# Antibody Fv variants against an Escherichia coli glycosyltransferase

A lysine on a helix of the target, an Escherichia coli glycosyltransferase, stood out at the binding site: both the heavy chain (HC) and the light chain (LC) of the starting antibody Fv converged on it. A glycine-rich loop and several charged helical residues lay nearby. All structures and binding effects described here came from computation, not experiment.

Target sequence: MNRYFARVNKEHRWELHIYGVGTCEEFLRDKINQYKLNNIKLMGCVDNIQLYYPKYSVFVFSSRFEGFGMVLLEAMECGLPCISFDCPTGPSEILGNGQYGILVENGNVTKFSAELADLMSDKEKKIKLSNISKTRAKEFHIDKIFSEWRKLIN

Starting Fv: VH: QVQLQQSGAELARPGASVKLSCKASGYTFSPILINWVKQRTGQGLEWIGEILIENGYAYYNEKFKGKATLTADKSSSTAYMQLSSLTSEDSAVYFCTRLAPYTPSSNERQLYWGQGTLVTVSA VL: QAVVTQESALTTSPGETVTLTCRSSTGAITTRSVLNWVQEKPDHLFTGLIGGTTNRAPGVPARFSGSLIGDKAALTITGAQTEDEAIYFCALSSVFEMVFGGGTKLTVL

In silico complex, binder last:
């Protein structure tokens, strides 16, 4: 499972960092080289990925696989602003149909790019999404615990 | 179900400030996010901003930055809005609202309204 | 910033079916949209009617129903009553804003 993070570097340009190991690594490297995408870095697999979340400004979610909800919650627990495609399962529930993060129509790359660029340039929006992400992550965990308690009581 | 109880009507002079309150009551485990809405006679509804009662974090409509200041008291579950440098344009009814929390068992969120607070600014 | 558009006024009669619509400048209103229908009666009495696209608030009469028609949201009153004379707002919410339509004044004659 790859994780995608965005930040502004010291030259005031944004970068996308991709963490993980997968069958797509060679393909992604070839595309990066083919299109000369100097702002995209393949970071490989790391231990304790959660220690890296604070180094970034935005979590980018592109869901093609099962388990994407857990990855999104990990980022939100760290207070990362989240932007995601609205895939059929997962992101919309966690992000509350756009109440806790930015949801973009699945496959609409043009709109996704525009929303990401706007978010990266707007400190106030990032701070709001950071606050909301932390709050939603706690709320989601509490709901899960409360649901298990009701099963035990009954 | 959360209920919203707002403070009473305010009469103020131009240049003064007023502070409105909105007390959230009722049982909930979810964080309480309070929205403030302005309604002038003959004009529609304008969203002013929102505040998360848990930590006092406020986010504003750009139009109301400098006019409205949102604060909260977690212990009393009360949100406040201060309107500063009042003019006749600030004469309106002000509402607090809350969008019910999103949960997996509820895909549709109800919007709850306070009863409104009339602010009248006159010389 | 999004613009939400509603009919400014509609007239109906007791017993008739009337449909109010709501359109967003930012795209189609869908089941993913955070949409609310709200009724305003004199004096500034606001009541939530519909949350999301179809879910009636507790205590709201069954003659009120919500739906989607193409790219728009719709509020239908089946068998309108004189007490339904009111202003109806739709609201769209996102993480960064809450936007209201201009409201539809419904007259029941």
């Amino acid at each position: 499972m790859n994780r995608y993070f965005a930040r502004v570097n010291k030259e005031h340009r944004w970068e996308l960092h991709i963490y993980g190991v997968g069958t797509c690594e060679e393909f992604l490297r070839d595309k990066i080289n083919q299109y000369k995408l100097n702002n995209i870095k393949l970071m490989g697999c790391v231990d304790n990925i959660q220690l890296y979340y604070p180094k970034y400004s935005v979590f980018v979610f592109s869901s093609r696989f099962e388990g994407f909800g857990m990855v999104l919650l990990e980022a939100m627990e760290c207070g990362l602003p989240c932007i995601s495609f609205d895939c059929p399962t997962g992101p919309s529930e966690i992000l509350g149909n756009g109440q806790y993060g930015i949801l973009v129509e699945n496959g609409n790359v043009t709109k996704f790019s525009a929303e990401l660029a706007d978010l990266m340039s707007d400190k106030e929006k990032k701070i709001k999404l950071s606050n909301i992400s932390k709050t939603r992550a706690k709320e989601f965990h509490i709901d899960k615990i409360f649901s298990e308690w009701r099963k035990l009581i009954n | 179900q959360v209920q919203l109880q707002q403070s009473g009507a305010e009469l103020a002079r131009p240049g003064a400030s007023v502070k409105l309150s909105c007390k959230a009551s009722g049982y909930t485990f979810s964080p309480i996010l309070i929205n403030w809405v302005k309604q002038r006679t003959g004009q529609g509804l304008e969203w002013i901003g929102e505040i998360l009662i848990e930590n006092g974090y406020a986010y504003y409509n750009e139009k109301f930055k400098g006019k409205a200041t949102l604060t909260a008291d977690k212990s009393s579950s009360t949100a406040y809005m201060q309107l500063s440098s009042l003019t006749s344009e600030d004469s309106a009814v002000y509402f607090c609202t809350r969008l019910a929390p999103y949960t997996p068992s509820s895909n549709e969120r109800q919007l709850y309204w306070g009863q409104g607070t009339l602010v009248t600014v006159s010389a | 910033q999004a613009v939400v558009t509603q009919e400014s006024a509609l007239t109906t009669s007791p017993g008739e079916t009337v449909t109010l619509t709501c359109r967003s400048s930012t795209g189609a209103i869908t089941t993913r949209s955070v949409l609310n229908w709200v009724q305003e009666k004199p004096d500034h009495l606001f009541t939530g009617l519909i949350g999301g696209t179809t879910n009636r608030a507790p205590g709201v009469p069954a003659r009120f129903s919500g739906s989607l028609i193409g790219d728009k949201a719709a509020l239908t009153i089946t068998g309108a009553q004189t007490e339904d004379e009111a202003i109806y707002f739709c609201a769209l919410s996102s993480v960064f804003e809450m936007v209201f339509g201009g409201g539809t004044k419904l007259t029941v004659l």

Residues are numbered sequentially along each chain, not by an antibody convention. Each variant was compared with its parent, the best design up to that point.

## 1. HC E54→T + HC Y59→D

In CDR-H2, HC E54 formed a salt bridge with target K138, and HC Y59 lay against target E124 and the central lysine, K128. Together, the mutations sharply lowered predicted affinity, and the starting design remained the parent.

The variant could not be placed reliably on the target. Threonine cannot form the salt bridge, and aspartate would replace a broad ring with a negative charge near target E124. Either could have contributed.

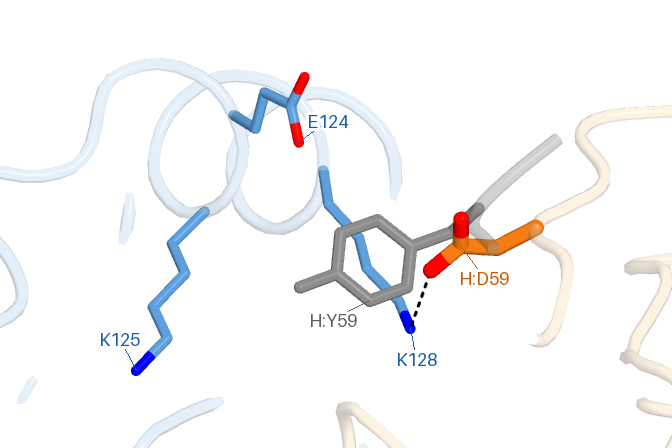
HC Y59→D is shown near target E124, K125 and K128, with the old side chain gray, the new one orange and target residues blue. Dashes in these pictures mark polar contacts in a single prediction; the discussion ignores those that don't recur across predictions.

## 2. LC F96→N

LC F96, in CDR-L3, nestled among target I102, K125, K128 and L129. Relative to the parent, the variant was predicted to bind far more weakly, and it was dropped.

No dependable binding pose emerged. Isoleucine, leucine and the hydrocarbon stems of the lysines offer a nonpolar surface, which a small, polar asparagine probably could not cover as the ring had.

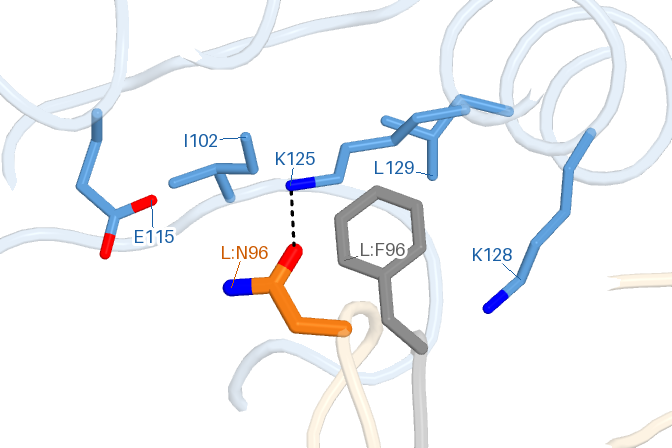
LC F96→N is shown with target I102, K125, K128 and L129.

## 3. HC P101→G

HC P101, in CDR-H3, only grazed target E139. With glycine in its place, modelled binding improved, and the variant became the parent.

The glycine merely brushed target Y100 and E139, but its neighbors gained contacts: HC L99 with target Q99, HC T103 with target D143, and HC P104 with target F140. Removing proline's backbone constraint may have let the loop settle more closely.

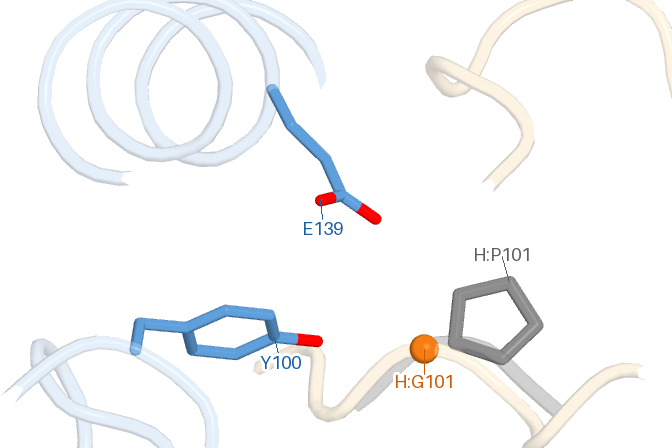
HC P101→G is shown with target Y100 and E139.

## 4. HC L99→P + LC T31→V

HC L99 rested against target Q99, while LC T31, in CDR-L1, had slight contact with target N97. These mutations left predicted affinity essentially unchanged and were not retained.

The proline and valine only skimmed those same residues. HC L52 shifted from target T135 to N131 and I132. The leucine's contact with target Q99 appeared dispensable, unless other changes compensated.

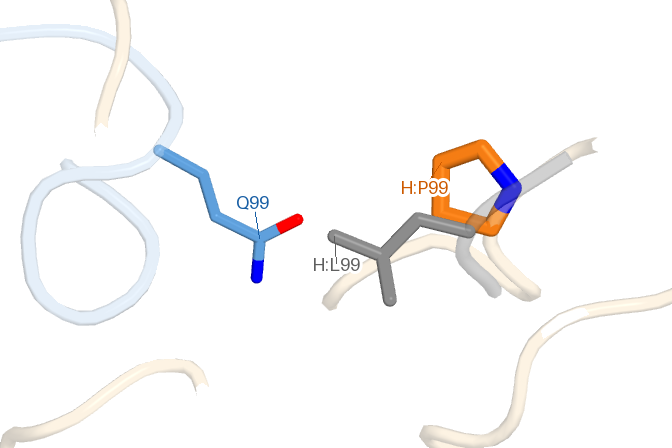
HC L99→P is shown with target Q99.

## 5. HC T103→S + LC S94→N

HC T103 leaned on target D143, and LC S94 lay at the fringe of target G98. The computed effect relative to the parent was stronger binding, and both mutations were carried forward.

HC S103 hydrogen-bonded to target D143, while LC N94 stayed peripheral. HC S105 lost a backbone bond to target D143, and HC S30 lost its packing with target E139. A small hydroxyl side chain plausibly suited the carboxylate, but neither mutation was tested alone.

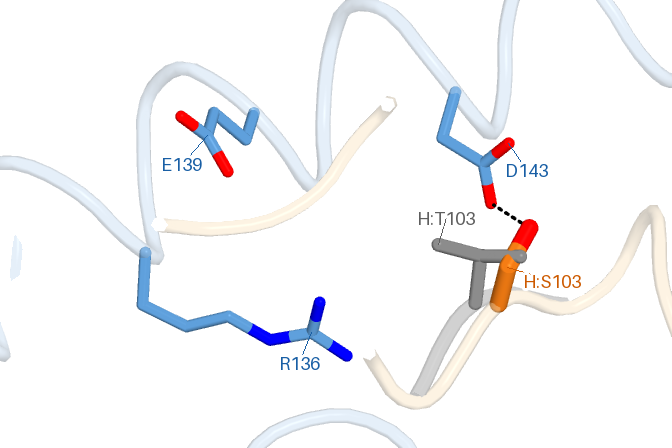
HC T103→S is shown with target R136, E139 and D143.

## 6. HC Y57→R + LC V95→I

HC Y57 covered target I127, K128 and N131. LC V95 fitted among target Q99, Y100, G101, L129 and I132, with hydrogen bonds from its backbone to target G98 and K128. For this pair, predicted binding worsened greatly, and the parent was kept.

The arginine made only glancing contact with target I127 and N131. The isoleucine reached target I102 but lost Y100, I132 and the G98 bond. Positive charge near target K128, crowding by the extra carbon of isoleucine, or both could explain the decline.

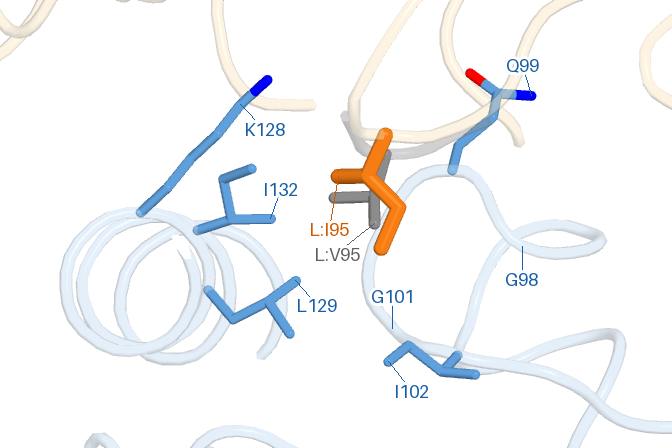
LC V95→I is shown with target G98, Q99, G101, I102, K128, L129 and I132.

## 7. HC L99→Y + LC R32→K

HC L99 contacted target Q99. LC R32, in CDR-L1, lay along target D86 and S92 and formed a salt bridge with D86. The mutations lowered computed affinity by a wide margin and were discarded.

The lysine kept the salt bridge but traded the arginine's packing for contact with target N97, and the tyrosine scarcely reached target Q99. HC Y102 lost target E93 and its bond to target R136, and HC S103 lost its bond to target D143. Loss of arginine's flat guanidinium group or disturbance of CDR-H3 by the bulky ring may have been responsible.

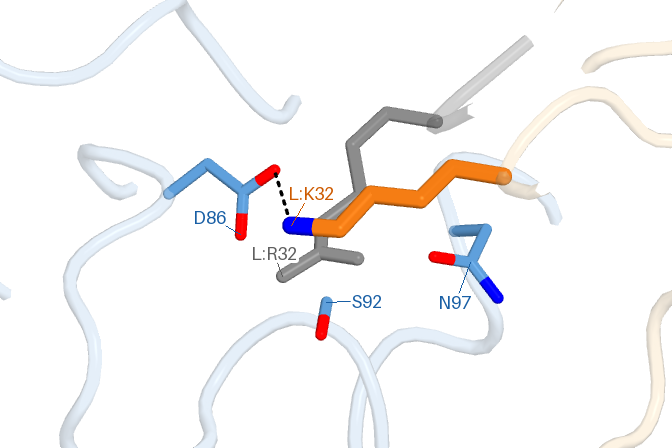
LC R32→K is shown with target D86, S92 and N97.

## 8. HC R109→Q

HC R109, in CDR-H3, had hydrogen-bonded to target Q99 in the starting design but had no stable partner in the parent. The variant was expected to bind about as well as the parent, which stayed in place.

The glutamine hydrogen-bonded to target Q99 and the backbone of target G96. Such bonds may yield little net gain when they replace bonds to water.

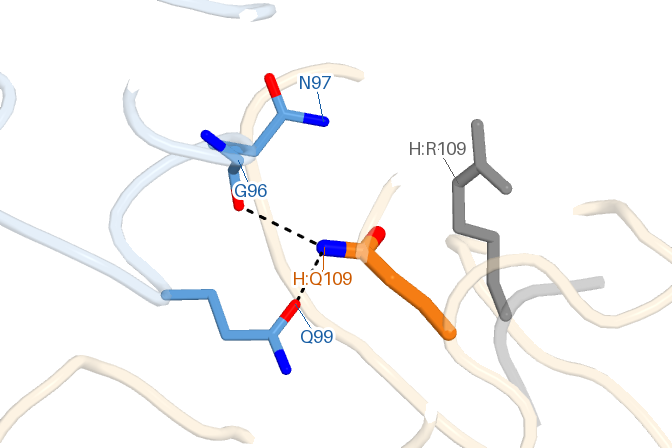
HC R109→Q is shown with target G96, N97 and Q99.

## 9. HC Y102→P

HC Y102, in CDR-H3, sat against target E93 and G96 and made backbone hydrogen bonds with target Y100 and R136. With proline here, predicted binding worsened, and the mutation was not kept.

The proline held no lasting contact, and the bond from HC S103 to target D143 disappeared. HC R109 came near the like-charged target R136. The tyrosine had probably helped hold the loop in position.

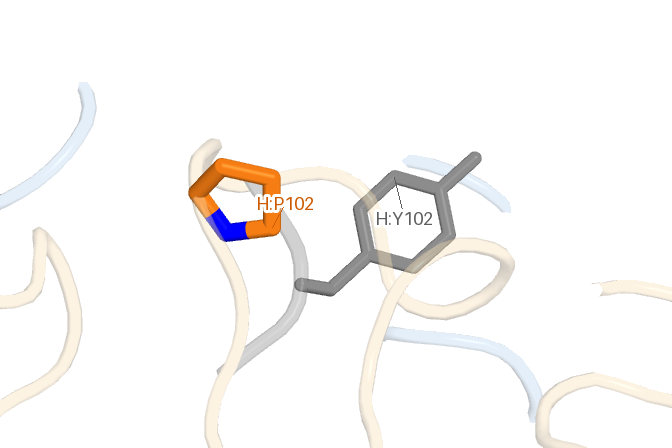
HC Y102→P is shown with the old binder laid onto the new pose, and no target residue is close enough to be drawn.

## 10. HC Y102→K

Lysine next replaced the tyrosine that lay against target E93 and G96. This lowered modelled affinity, and the parent was unchanged.

Despite its opposite charge, the lysine formed no salt bridge with target E93, nor any other persistent contact. HC S105 met target E93 instead, and HC S103 again lost its bond. Because lysine has an ordinary backbone, loss of the ring explained both results better than proline's rigidity did.

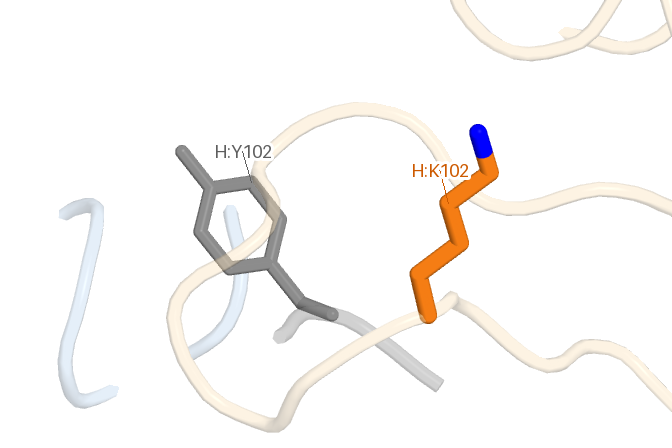
HC Y102→K is shown with the old binder laid onto the new pose, with no target residue near enough to draw.

## 11. HC I32→V

HC I32, in CDR-H1, had no consistent contact with the target. The predicted effect on binding was negligible, and the variant was not adopted.

Valine likewise stayed clear of the target. Small gains, such as HC Y102 meeting target Y100, accompanied small losses, such as HC P31 leaving target E139. Trimming a carbon away from the interface apparently mattered little.

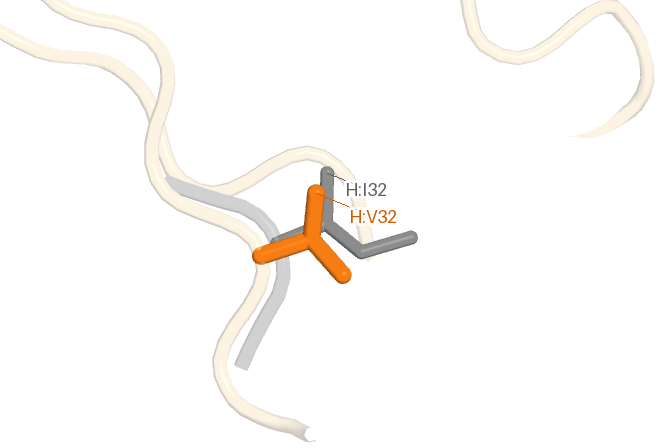
HC I32→V is shown, with no target residue within drawing range.

## 12. HC Y102→L

Leucine replaced the tyrosine beside target E93 and G96. Computed binding worsened, so the tyrosine was retained.

The leucine found no stable partner, and HC R109 approached target R136 while bonding to target Y100. As with proline and lysine, LC V95 lost contact with target G101. Nonpolar bulk alone seemed insufficient, suggesting a role for the flat ring or its hydroxyl.

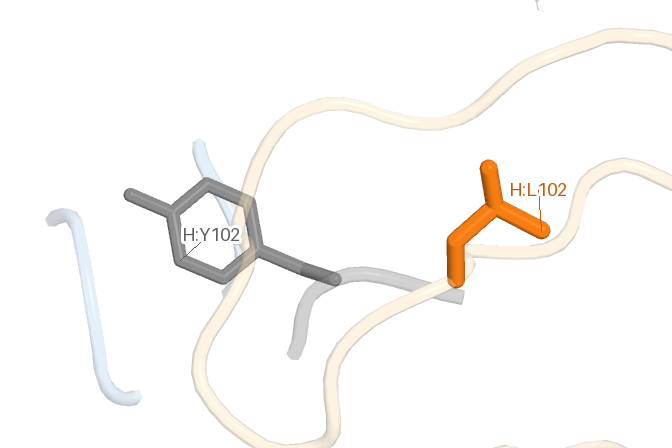
HC Y102→L is shown with the old binder laid onto the new pose, and no target residue lies near enough to appear.

## 13. HC L99→Q + LC V95→E

HC L99 touched target Q99, and LC V95 sat between the glycine-rich loop and target L129 and I132. The mutations greatly reduced predicted affinity and were set aside.

The glutamine made only marginal contact with target Q99. The glutamate kept target L129 and the backbone bond to K128 and reached I102, but lost the G98 bond and the packing with target Q99, Y100, G101 and I132. A charge in this snug, partly nonpolar space was a likely cause, though it was not isolated.

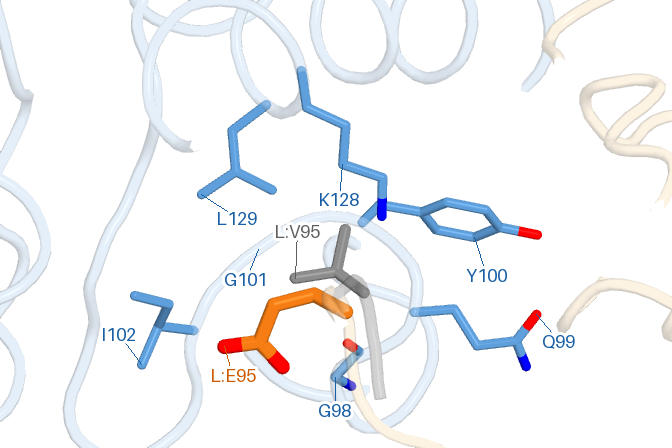
LC V95→E is shown with target G98, Q99, Y100, G101, I102, K128 and L129.

## 14. HC S106→T

HC S106, in CDR-H3, did not stably engage the target. Relative to the parent, modelled binding was about the same, and the serine was kept.

Threonine also found no regular partner, so its added methyl group probably had little to act on. A new backbone bond from HC A100 to target Q99 and contact between HC Y102 and target Y100 brought no clear benefit.

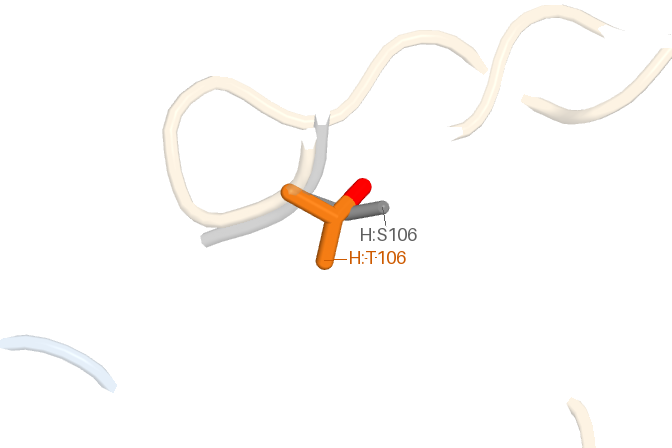
HC S106→T is shown, with no target residue close enough to include.

## 15. HC P31→M + HC I53→M

HC P31, in CDR-H1, rested on target T135 and E139, while HC I53, in CDR-H2, had no sustained target contact. For this pair, predicted binding improved, and the variant became the parent.

HC M31 stretched across target Y100, I132, T135 and R136, and its backbone hydrogen-bonded to target E139. Methionine offers a long, flexible nonpolar side chain and the backbone NH that proline lacks. HC M53 remained unengaged, so the contacts pointed to position 31, although the mutations were not separated.

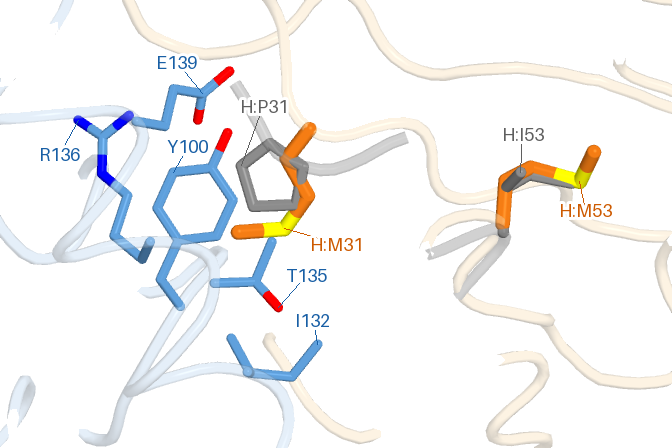
HC P31→M + HC I53→M is shown with target Y100, I132, T135, R136 and E139.

## 16. HC Y102→K

In the new parent, HC Y102 lay against target E93, G96 and Y100, with backbone bonds to target Y100 and R136. Lysine lowered computed affinity in this background too, and it was not carried forward.

It again made no lasting contact, and HC M31 and HC L33 both lost target I132. The tyrosine therefore appeared to support the fit of CDR-H1 as well as its own loop.

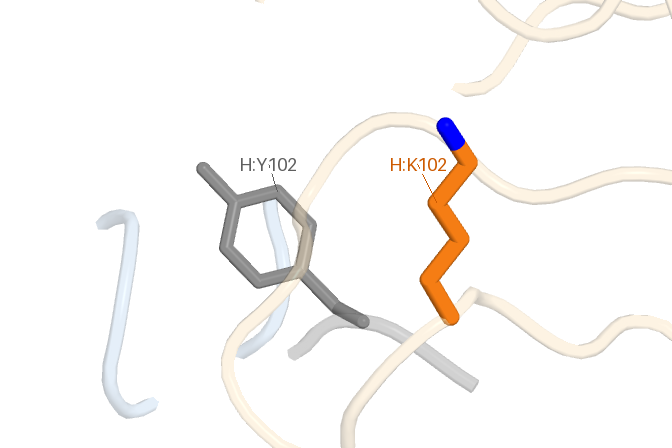
HC Y102→K is shown with the old binder laid onto the new pose, without any target residue close enough to draw.

## Final design and site preferences

Variant 15 was the best overall, with a confidently modelled interface and far stronger predicted binding than the starting design. It carried HC P31→M + HC I53→M + HC P101→G + HC T103→S + LC S94→N.

Final Fv: VH: QVQLQQSGAELARPGASVKLSCKASGYTFSMILINWVKQRTGQGLEWIGEILMENGYAYYNEKFKGKATLTADKSSSTAYMQLSSLTSEDSAVYFCTRLAGYSPSSNERQLYWGQGTLVTVSA VL: QAVVTQESALTTSPGETVTLTCRSSTGAITTRSVLNWVQEKPDHLFTGLIGGTTNRAPGVPARFSGSLIGDKAALTITGAQTEDEAIYFCALSNVFEMVFGGGTKLTVL

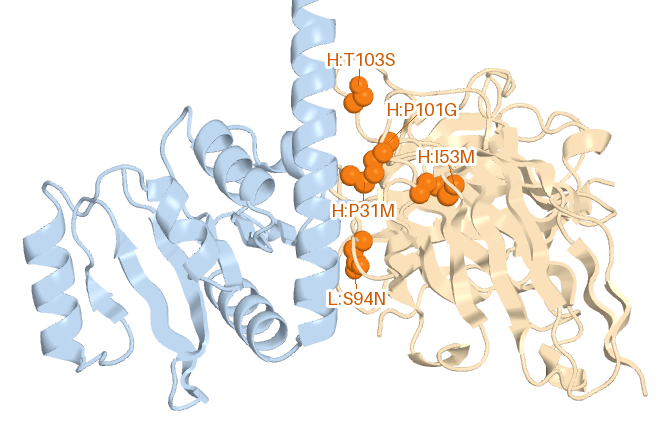
The whole final complex is shown with the target pale blue, the binder pale orange and side chains that differ from the start as orange spheres.

The predictions favored aromatic residues at the two positions where single mutations clearly weakened modelled binding: LC F96 against target I102, K125, K128 and L129, and HC Y102 against target E93, G96 and Y100. They also favored glycine over proline at HC 101.

Evidence from paired mutations was less certain. It supported a long nonpolar side chain at HC 31 and a compact valine at LC 95. It was also consistent with keeping HC Y57 and Y59 around target K128, HC E54 opposite target K138, and LC R32 opposite target D86. Serine at HC 103 accompanied a predicted gain, although its bond to target D143 was not evident in the final model. Salt bridges from HC E50 to target K128 and from HC K65 to target E124 persisted but were never tested.

The substitutions tried at HC 32, 106 and 109 made little computed difference. The predictions argued most clearly against replacing the ring at LC 96 or HC 102, and more tentatively against adding charge at HC 57 or 59, or charge or bulk at LC 95.